# Fitting a nanobody to a bacterial DUF3303 domain-containing protein

How does a binder grip a surface rich in glycine and proline? At this site on a bacterial DUF3303 domain-containing protein, helices and loops expose backbone among aromatic rings and charged side chains, so a nanobody must cover nonpolar patches without stranding the polar groups between them. Every structure and binding outcome here is computed, and none is measured.

Target sequence: MQHYLIVWSFPTVEGSWQSCPGFADYINGGCPGDQFDGFALQYRVCEPISGSGVAIVQATDIGKVWAHLGPWIEGYGIQFEVNAVVTDREFASMWPAVEAAAAVV

Starting nanobody: QVQLQESGGGLVEAGGSLRLSCLGSGLTSDFFWEGWFRQAPGKEREFVASILVPYGATNYADSVKGRFTISRDNAKNTVYLQMSSLKPEDTAVYYCAGFGRDFKWVWGQGTQVTVSS

Predicted complex (target, then binder):
């Protein structure tokens, strides 16, 4: 499973405001899209005043992330930034190989 | 107007199996997720399973993983919950639900499942 950083934003304040009841209902209904085979949402924080937010997820591939985001893109037209990221422990474990690769003669 | 109707509930012995069905009528093609919730006496309604429509990605509560399987027949507009290895704590009213493009839950009427020892 690979970690992804998801950053979202609404293009308009109106769109952000209109989404609030539906997102609350989604959450109160158990977040049905936050977990499925090959995908797990770890943390989500919202900036409702700015109409934005951030999530950390794990997925086997980007296609799983896209499947998670699809309803929100279609339903509200939310803009998403998705980046592959590593944890601090993964960073430390990867460094020896990166250091070795950088030692070009 | 979308309507959901559950069927297949009943009394079953512990360790047994039961298959719930949920027939949708109206514009159920508007659902992003369809799923099952349950409510035991004196408890809040809890999530059981969901399926992302039409892609088929599934989600399960930890308490039912490995024992319950959600599936959907898109041609029949029907979602199923195959329940296996049933336990007395699975006793509840089971609700079919859909979450659509209006971002609201549509609920069925519920079907009783009773698991006896």
């Amino acid at each position: 499973m690979q970690h992804y950083l998801i950053v979202w934003s609404f293009p308009t304040v109106e769109g952000s405001w209109q989404s609030c009841p539906g997102f609350a209902d989604y959450i109160n209904g158990g977040c049905p899209g936050d977990q499925f085979d090959g995908f797990a949402l770890q943390y989500r924080v919202c900036e409702p005043i700015s109409g934005s937010g951030v999530a950390i997820v794990q997925a086997t591939d980007i296609g799983k992330v896209w499947a998670h985001l699809g309803p929100w893109i279609e339903g509200y037209g939310i803009q998403f930034e998705v980046n592959a990221v590593v944890t601090d422990r993964e960073f430390a474990s990867m460094w020896p190989a990166v250091e070795a690769a950088a030692a070009v003669v | 107007q979308v309507q959901l109707q559950e069927s297949g509930g009943g009394l079953v012995e512990a360790g047994g199996s039961l298959r719930l069905s949920c027939l949708g009528s109206g514009l159920t093609s508007d659902f992003f997720w369809e799923g099952w919730f349950r409510q035991a006496p004196g408890k809040e309604r809890e999530f059981v399973a969901s399926i992302l429509v039409p892609y088929g990605a599934t989600n399960y509560a930890d308490s039912v993983k490995g024992r319950f399987t959600i599936s959907r027949d898109n041609a029949k507009n029907t979602v199923y919950l195959q329940m296996s290895s049933l336990k007395p704590e699975d006793t509840a009213v089971y609700y079919c639900a859909g979450f659509g493009r209006d971002f609201k839950w549509v609920w069925g009427q519920g079907t009783q499942v009773t698991v006896s020892s």

Each trial makes substitutions in the reference, the best nanobody so far.

## Trial 1: L52R, R101Y, F103T

The predicted outcome of L52R, R101Y and F103T is a large loss of engagement. In the reference, CDR2 residue L52 grazes target A67 and P71. In CDR3, R101 forms a salt bridge with target E74, and F103 rests on target G22 and Y76. The variant cannot be placed reliably, leaving the cause unresolved, and the reference stands.

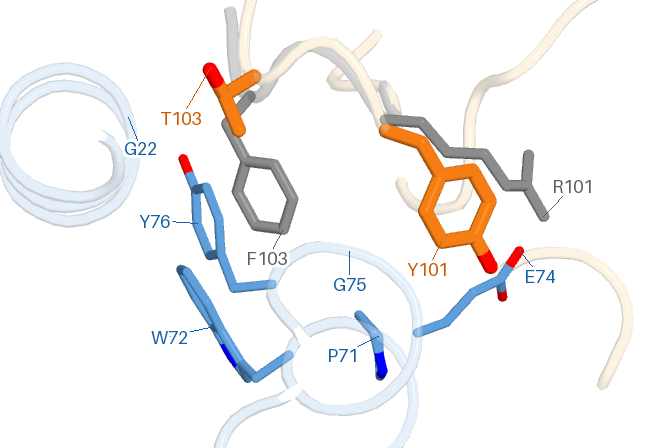
F103T and R101Y laid onto the reference pose, with old side chains gray, new ones orange and target residues, including G22, E74 and Y76, blue. Here and below, any dashes link polar atoms that lie close in one sampled model; the text goes by what most predictions agree on, which may be fewer bonds.

## Trial 2: F103Q

The reading on F103Q is a gain in predicted affinity. Glutamine keeps the contact with target Y76 and exchanges target G22 for S19. A flexible side chain may fit here better than a rigid ring, although no new hydrogen bond appears. F103Q is carried forward.

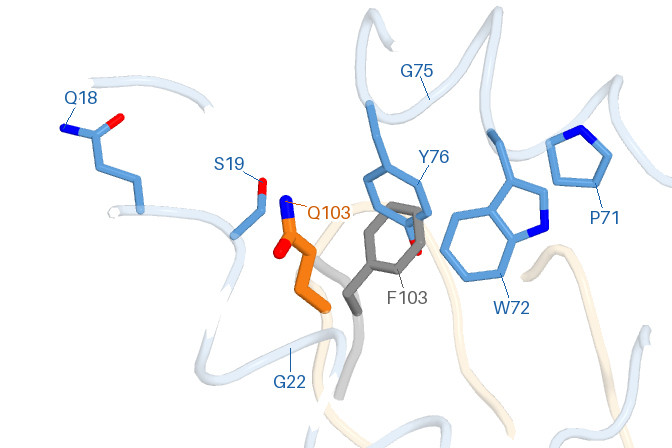
F103Q beside target S19, G22 and Y76.

## Trial 3: Y55L, N59K, F99W

For Y55L, N59K and F99W, the prediction is sharply reduced binding. In the reference's CDR2, Y55 touches target A67, and N59 hydrogen-bonds to the backbone of target P32. CDR3 residue F99 covers target G22, D25 and Y26. No dependable pose emerges, perhaps through crowding or a lost hydrogen bond, and the set is dropped.

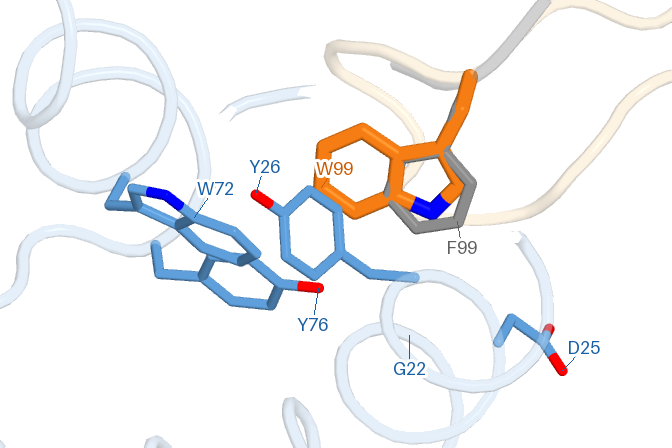
F99W beside target G22, D25 and Y26.

## Trial 4: F32I, S50T, R101I

Modelled binding with F32I, S50T and R101I worsens greatly. CDR1 residue F32 normally lies against target P71, G75 and Y76, while CDR2 residue S50 hydrogen-bonds to the backbone of target P32. The substitutions add branching near the binder's backbone and remove the charge facing target E74. Either could explain the lack of a credible complex.

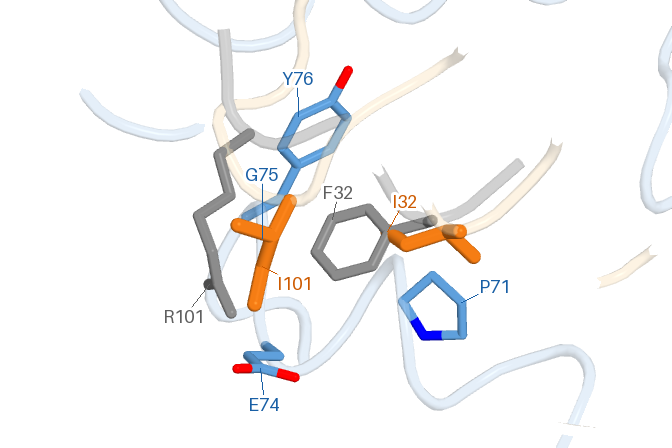
F32I and R101I near target P71, E74 and Y76.

## Trial 5: Y55E

The Y55E variant is predicted to be a much weaker binder than the reference. Tyrosine leans on target A67, whereas the glutamate variant has no trustworthy pose. With CDR2 as it stands, a carboxylate apparently cannot replace the ring's packing, and the reference keeps Y55.

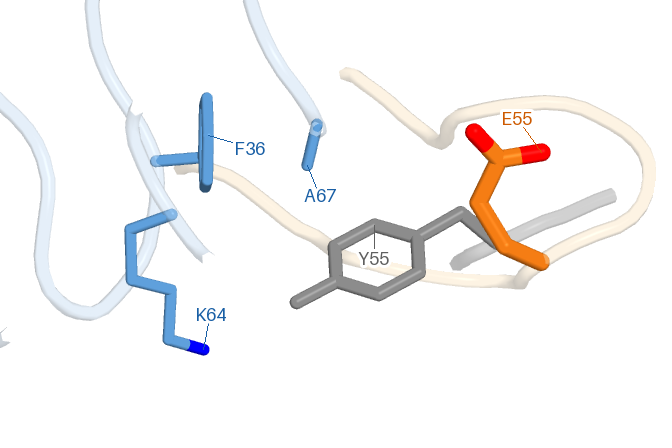
Y55E beside target F36, K64 and A67.

## Trial 6: N59H

With N59H, predicted binding suffers severely. Histidine still touches target Q35, but asparagine's hydrogen bond to the backbone of target P32 disappears. Backbone groups have little freedom to adjust, so the small amide probably supplies a geometry that the ring cannot. The binder keeps N59.

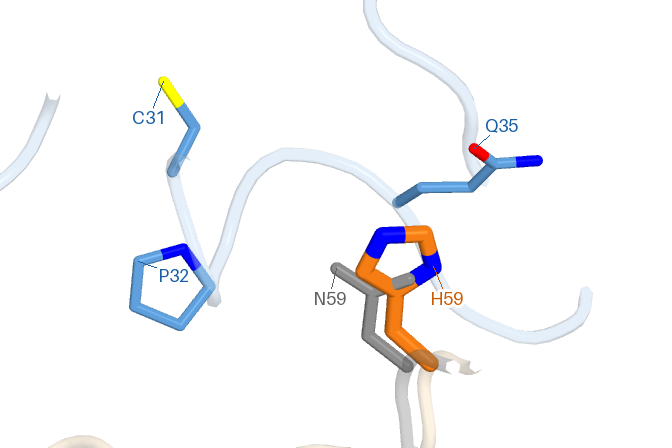
N59H beside target C31, P32 and Q35.

## Trial 7: S50P, N59T, Q103M

The computed outcome of S50P, N59T and Q103M is a large loss, with no reliable pose. Binder S50 and N59 both hydrogen-bond to the backbone of target P32 in the reference. Proline cannot donate such a bond, and threonine may fall short. Their effects cannot be separated from that of replacing binder Q103, which touches target S19 and Y76.

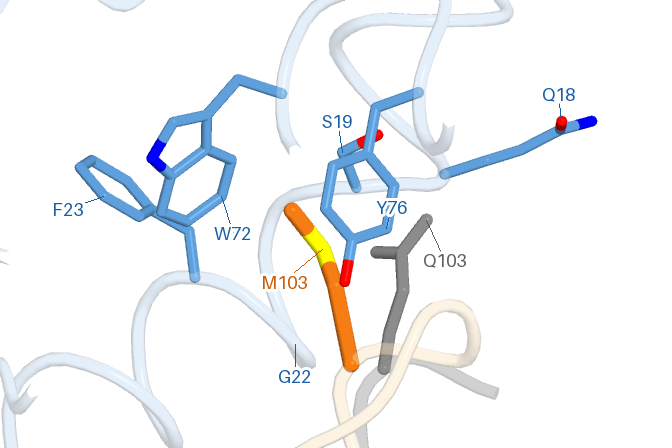
Q103M near target S19, W72 and Y76.

## Trial 8: F32W, L52E, Y55F

F32W, L52E and Y55F read as a steep loss in predicted affinity. They enlarge the ring against target P71, put a charge near target A67 and P71, and remove a hydroxyl from the ring on target A67. Burying a carboxylate could be costly, but without a settled pose this remains conjecture.

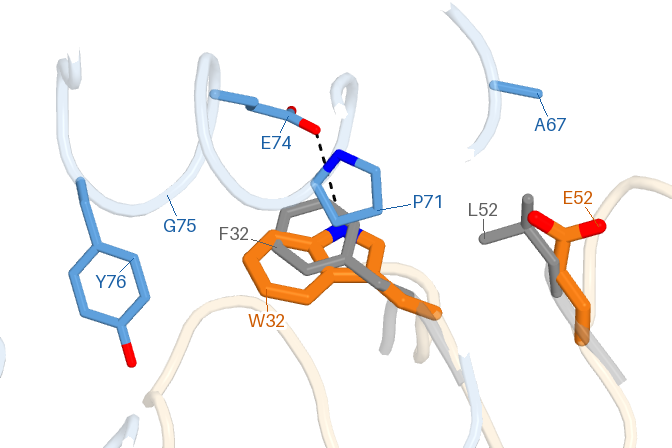
F32W and L52E near target A67, P71 and G75.

## Trial 9: W33Y

The prediction for W33Y is greatly reduced binding. CDR1 residue W33 spans target Y26, P32, G33, P71 and W72, linking helical and loop surfaces. The variant cannot be positioned with confidence, suggesting that a smaller ring is insufficient in these surroundings. The reference is unchanged.

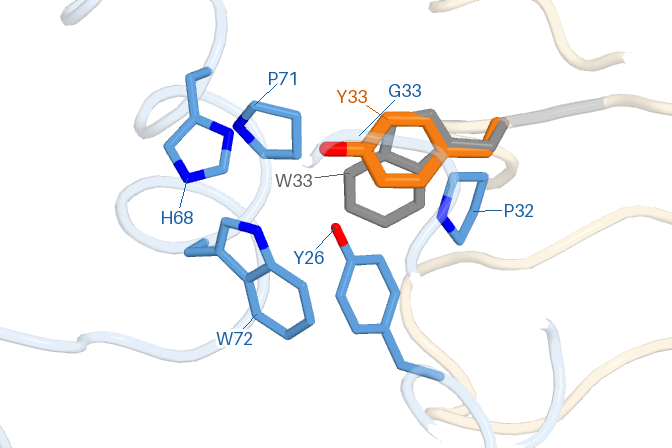
W33Y among target Y26, P32, P71 and W72.

## Trial 10: F99L, R101M, K104N

Expected binding with F99L, R101M and K104N worsens markedly. These CDR3 substitutions remove the ring on target G22, D25 and Y26, the charge paired with target E74, and a lysine that only brushes target D25. No convincing complex results. The ring and the salt bridge seem the likelier losses to matter.

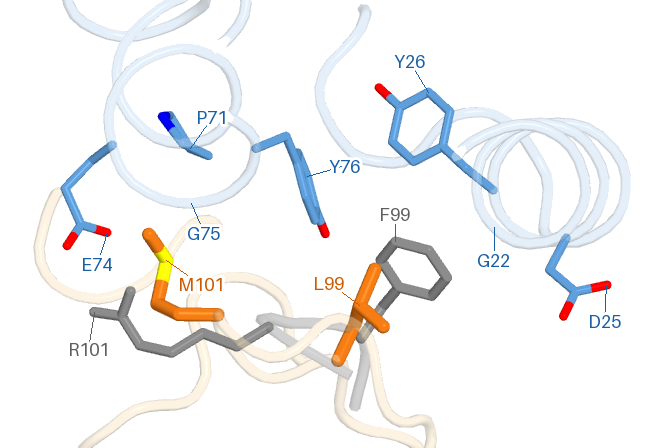
F99L and R101M laid onto the reference pose near target D25, Y26 and E74.

## Trial 11: W33G, S50V, A57Y

The variant with W33G, S50V and A57Y is computed to bind far more weakly than the reference. Glycine removes the broad ring between target Y26 and P71, valine removes the hydroxyl bonded to target P32, and tyrosine adds bulk where CDR2 meets target F36. The pose is uncertain, and any of these could contribute.

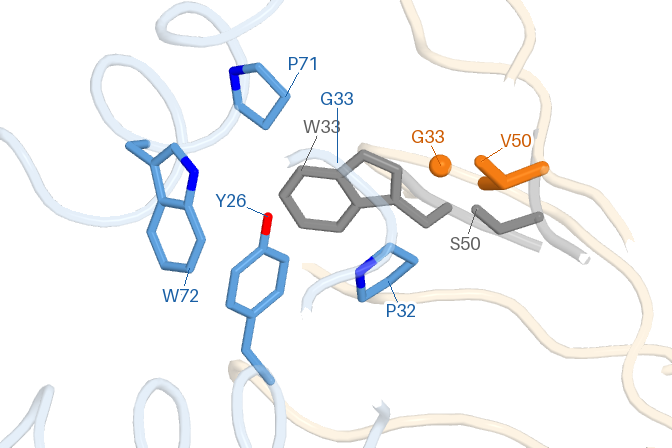
W33G and S50V near target Y26, P32 and P71.

## Trial 12: R101L

Under R101L, modelled binding suffers heavily. Leucine offers hydrocarbon surface but cannot reproduce arginine's salt bridge with target E74, and no secure pose is found. This lone substitution suggests that arginine's charge, its reach or both help anchor the binder. It is retained.

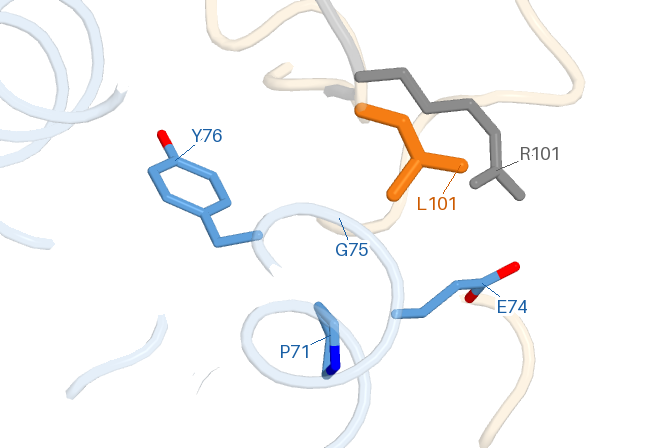
R101L beside target P71, E74 and Y76.

## Trial 13: W33Y, L52F, A57G

The predicted outcome of W33Y, L52F and A57G is improved engagement. Binder Y33 keeps tryptophan's contacts except target W72. Binder F52 packs against target G33 and F36, whereas leucine only skimmed target A67 and P71, and binder G57 eases away from target F36.

The interface also shifts. Framework F47 gains target G29 and G30, and binder Y55 gains target F36, while binder F32 leaves target G75 and Y76 and binder S50 loses its hydrogen bond. Since W33Y alone is strongly disfavored, the CDR2 substitutions probably compensate, perhaps with glycine making room for phenylalanine. All three are carried forward.

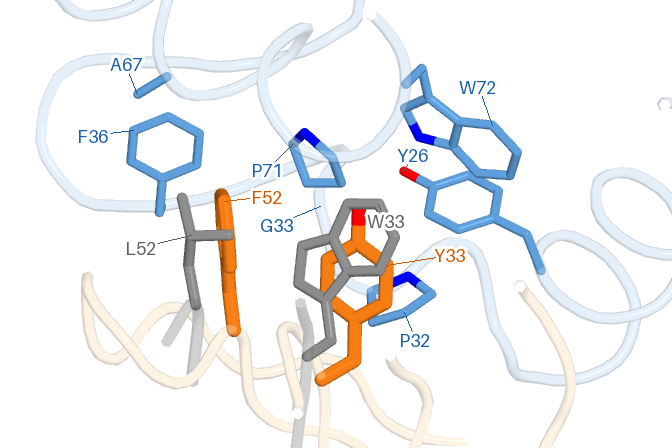
W33Y and L52F among target Y26, P32, G33 and F36.

## Trial 14: F32I, G57S, N59H

The reading on F32I, G57S and N59H is a large loss in computed affinity. They remove the ring on target P71, add a side chain near target Q35 and F36, and replace the amide bonded to target P32. No firm pose emerges. N59H is a plausible cause, given its effect alone.

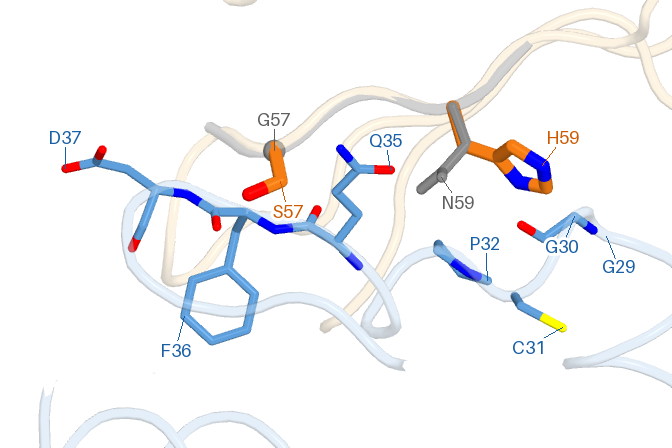
N59H and G57S laid onto the reference pose near target P32, Q35 and F36.

## Trial 15: Y33F, N59F, Q103I

For Y33F, N59F and Q103I, the predicted call is much reduced binding. In this reference, binder Q103 hydrogen-bonds to the backbone of target P71, as binder N59 does to that of target P32. The nonpolar replacements can make neither bond, and the ring against target Y26 loses its hydroxyl. These losses may explain why the variant finds no clear placement.

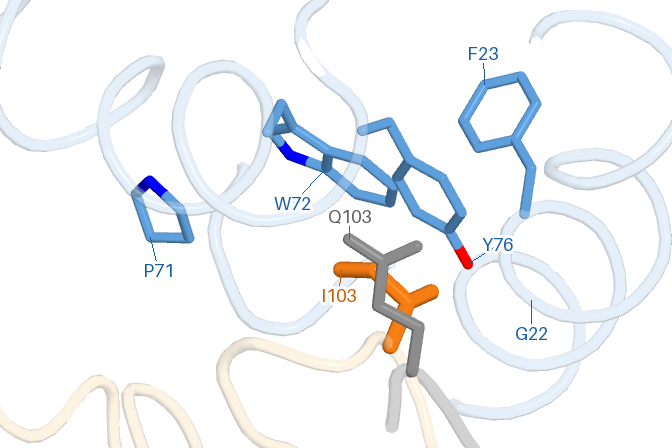
Q103I beside target P71, W72 and Y76.

## Trial 16: Y33H, S50N, R101S

Predicted binding with Y33H, S50N and R101S worsens drastically. The ring on target Y26 and P71 becomes smaller and more polar, the side chain on target P32 grows, and target E74 loses its partner. The modelled complex is unreliable, though the result agrees with the earlier losses of binder R101.

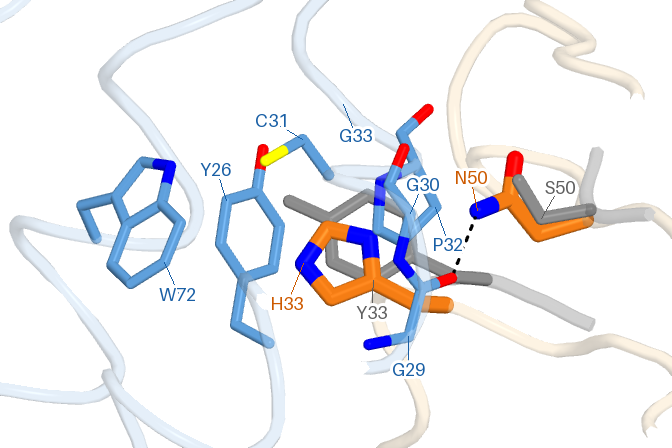
Y33H and S50N near target Y26, P32 and G33.

## Trial 17: Y55E, D102E, Q103M

The variant with Y55E, D102E and Q103M is predicted to be a stronger binder than the reference. Binder E55 preserves packing against target F36 and A67 and adds a salt bridge with target K64. Binder M103 gives up glutamine's hydrogen bond but lies along target W72, G75 and Y76. Binder position 102 makes no lasting contact before or after.

Y55E alone is strongly disfavored in trial 5, so context evidently matters. Binder F52, which now also reaches target A67, may supply the packing that lets position 55 carry a charge. No substitution can take sole credit, and all three are carried forward.

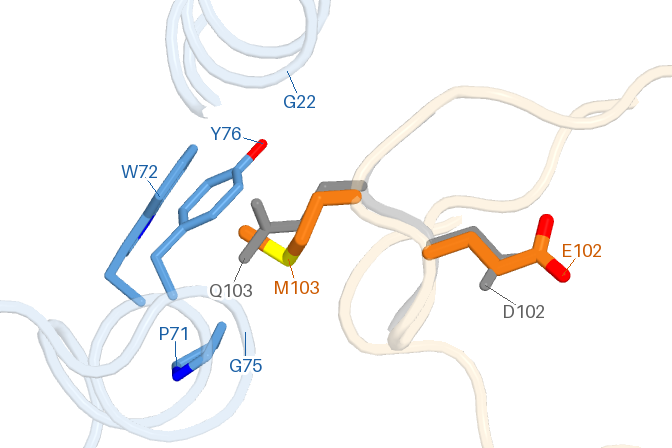
Q103M and D102E with target W72, G75 and Y76.

## Trial 18: F32Y

With F32Y, predicted binding is essentially unaffected. Tyrosine keeps the contacts with target P71 and E74 and adds a hydrogen bond to the latter. That bond may merely repay the cost of taking the hydroxyl out of water. The reference keeps F32.

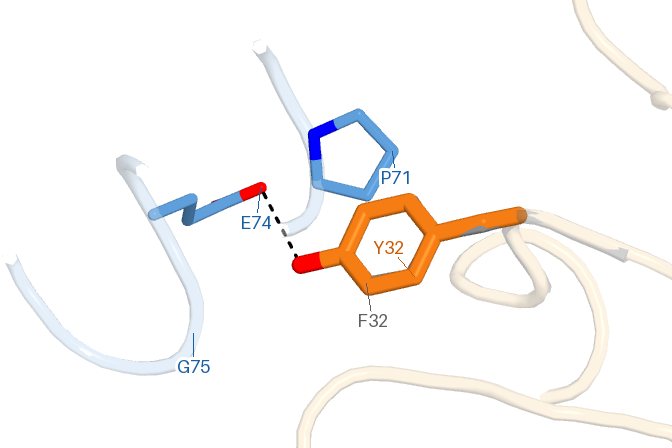
F32Y beside target P71, E74 and G75.

## What this target wants from a binder

The best design comes from trial 17 and carries W33Y, L52F, Y55E, A57G, D102E and F103M relative to the start. Its predicted binding is far better, and its interface is modelled with confidence.

Final nanobody: QVQLQESGGGLVEAGGSLRLSCLGSGLTSDFFYEGWFRQAPGKEREFVASIFVPEGGTNYADSVKGRFTISRDNAKNTVYLQMSSLKPEDTAVYYCAGFGREMKWVWGQGTQVTVSS

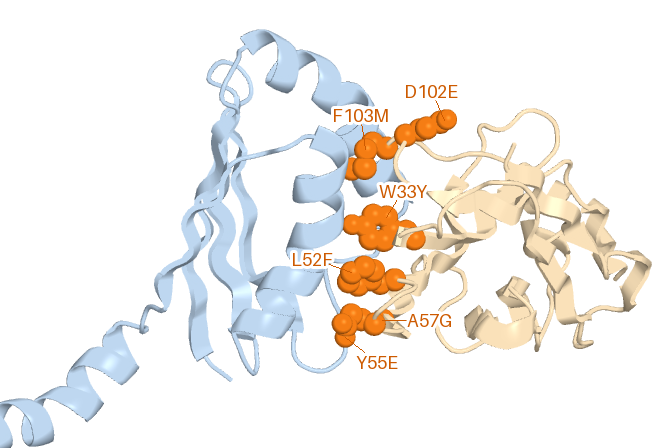
The final complex, with the target pale blue, the binder pale orange and side chains that differ from the start as orange spheres.

The predictions favor aromatic cover for the glycine- and proline-rich surface. Binder F32 and Y33 meet target P71, Y33 and F99 share target Y26, and F37, F47 and W105 gather around target G29. Binder F52 spans target G33, F36, A67 and H68, while flexible methionine at binder position 103 suits target W72 and Y76.

They also favor well-placed polar groups. Binder R101 pairs with target E74, and binder E55 with target K64. In the final model, binder N59 and W105 hydrogen-bond to the target backbone at G30 and D25 respectively, and binder Y33 bonds to target W72.

The predictions argue against removing the binder's positive charge at 101 or replacing its amide at 59, and show no clear benefit from a hydroxyl at 32. They also caution against borrowing W33Y or Y55E in isolation, since each is favored only in designs that also carry F52 and G57.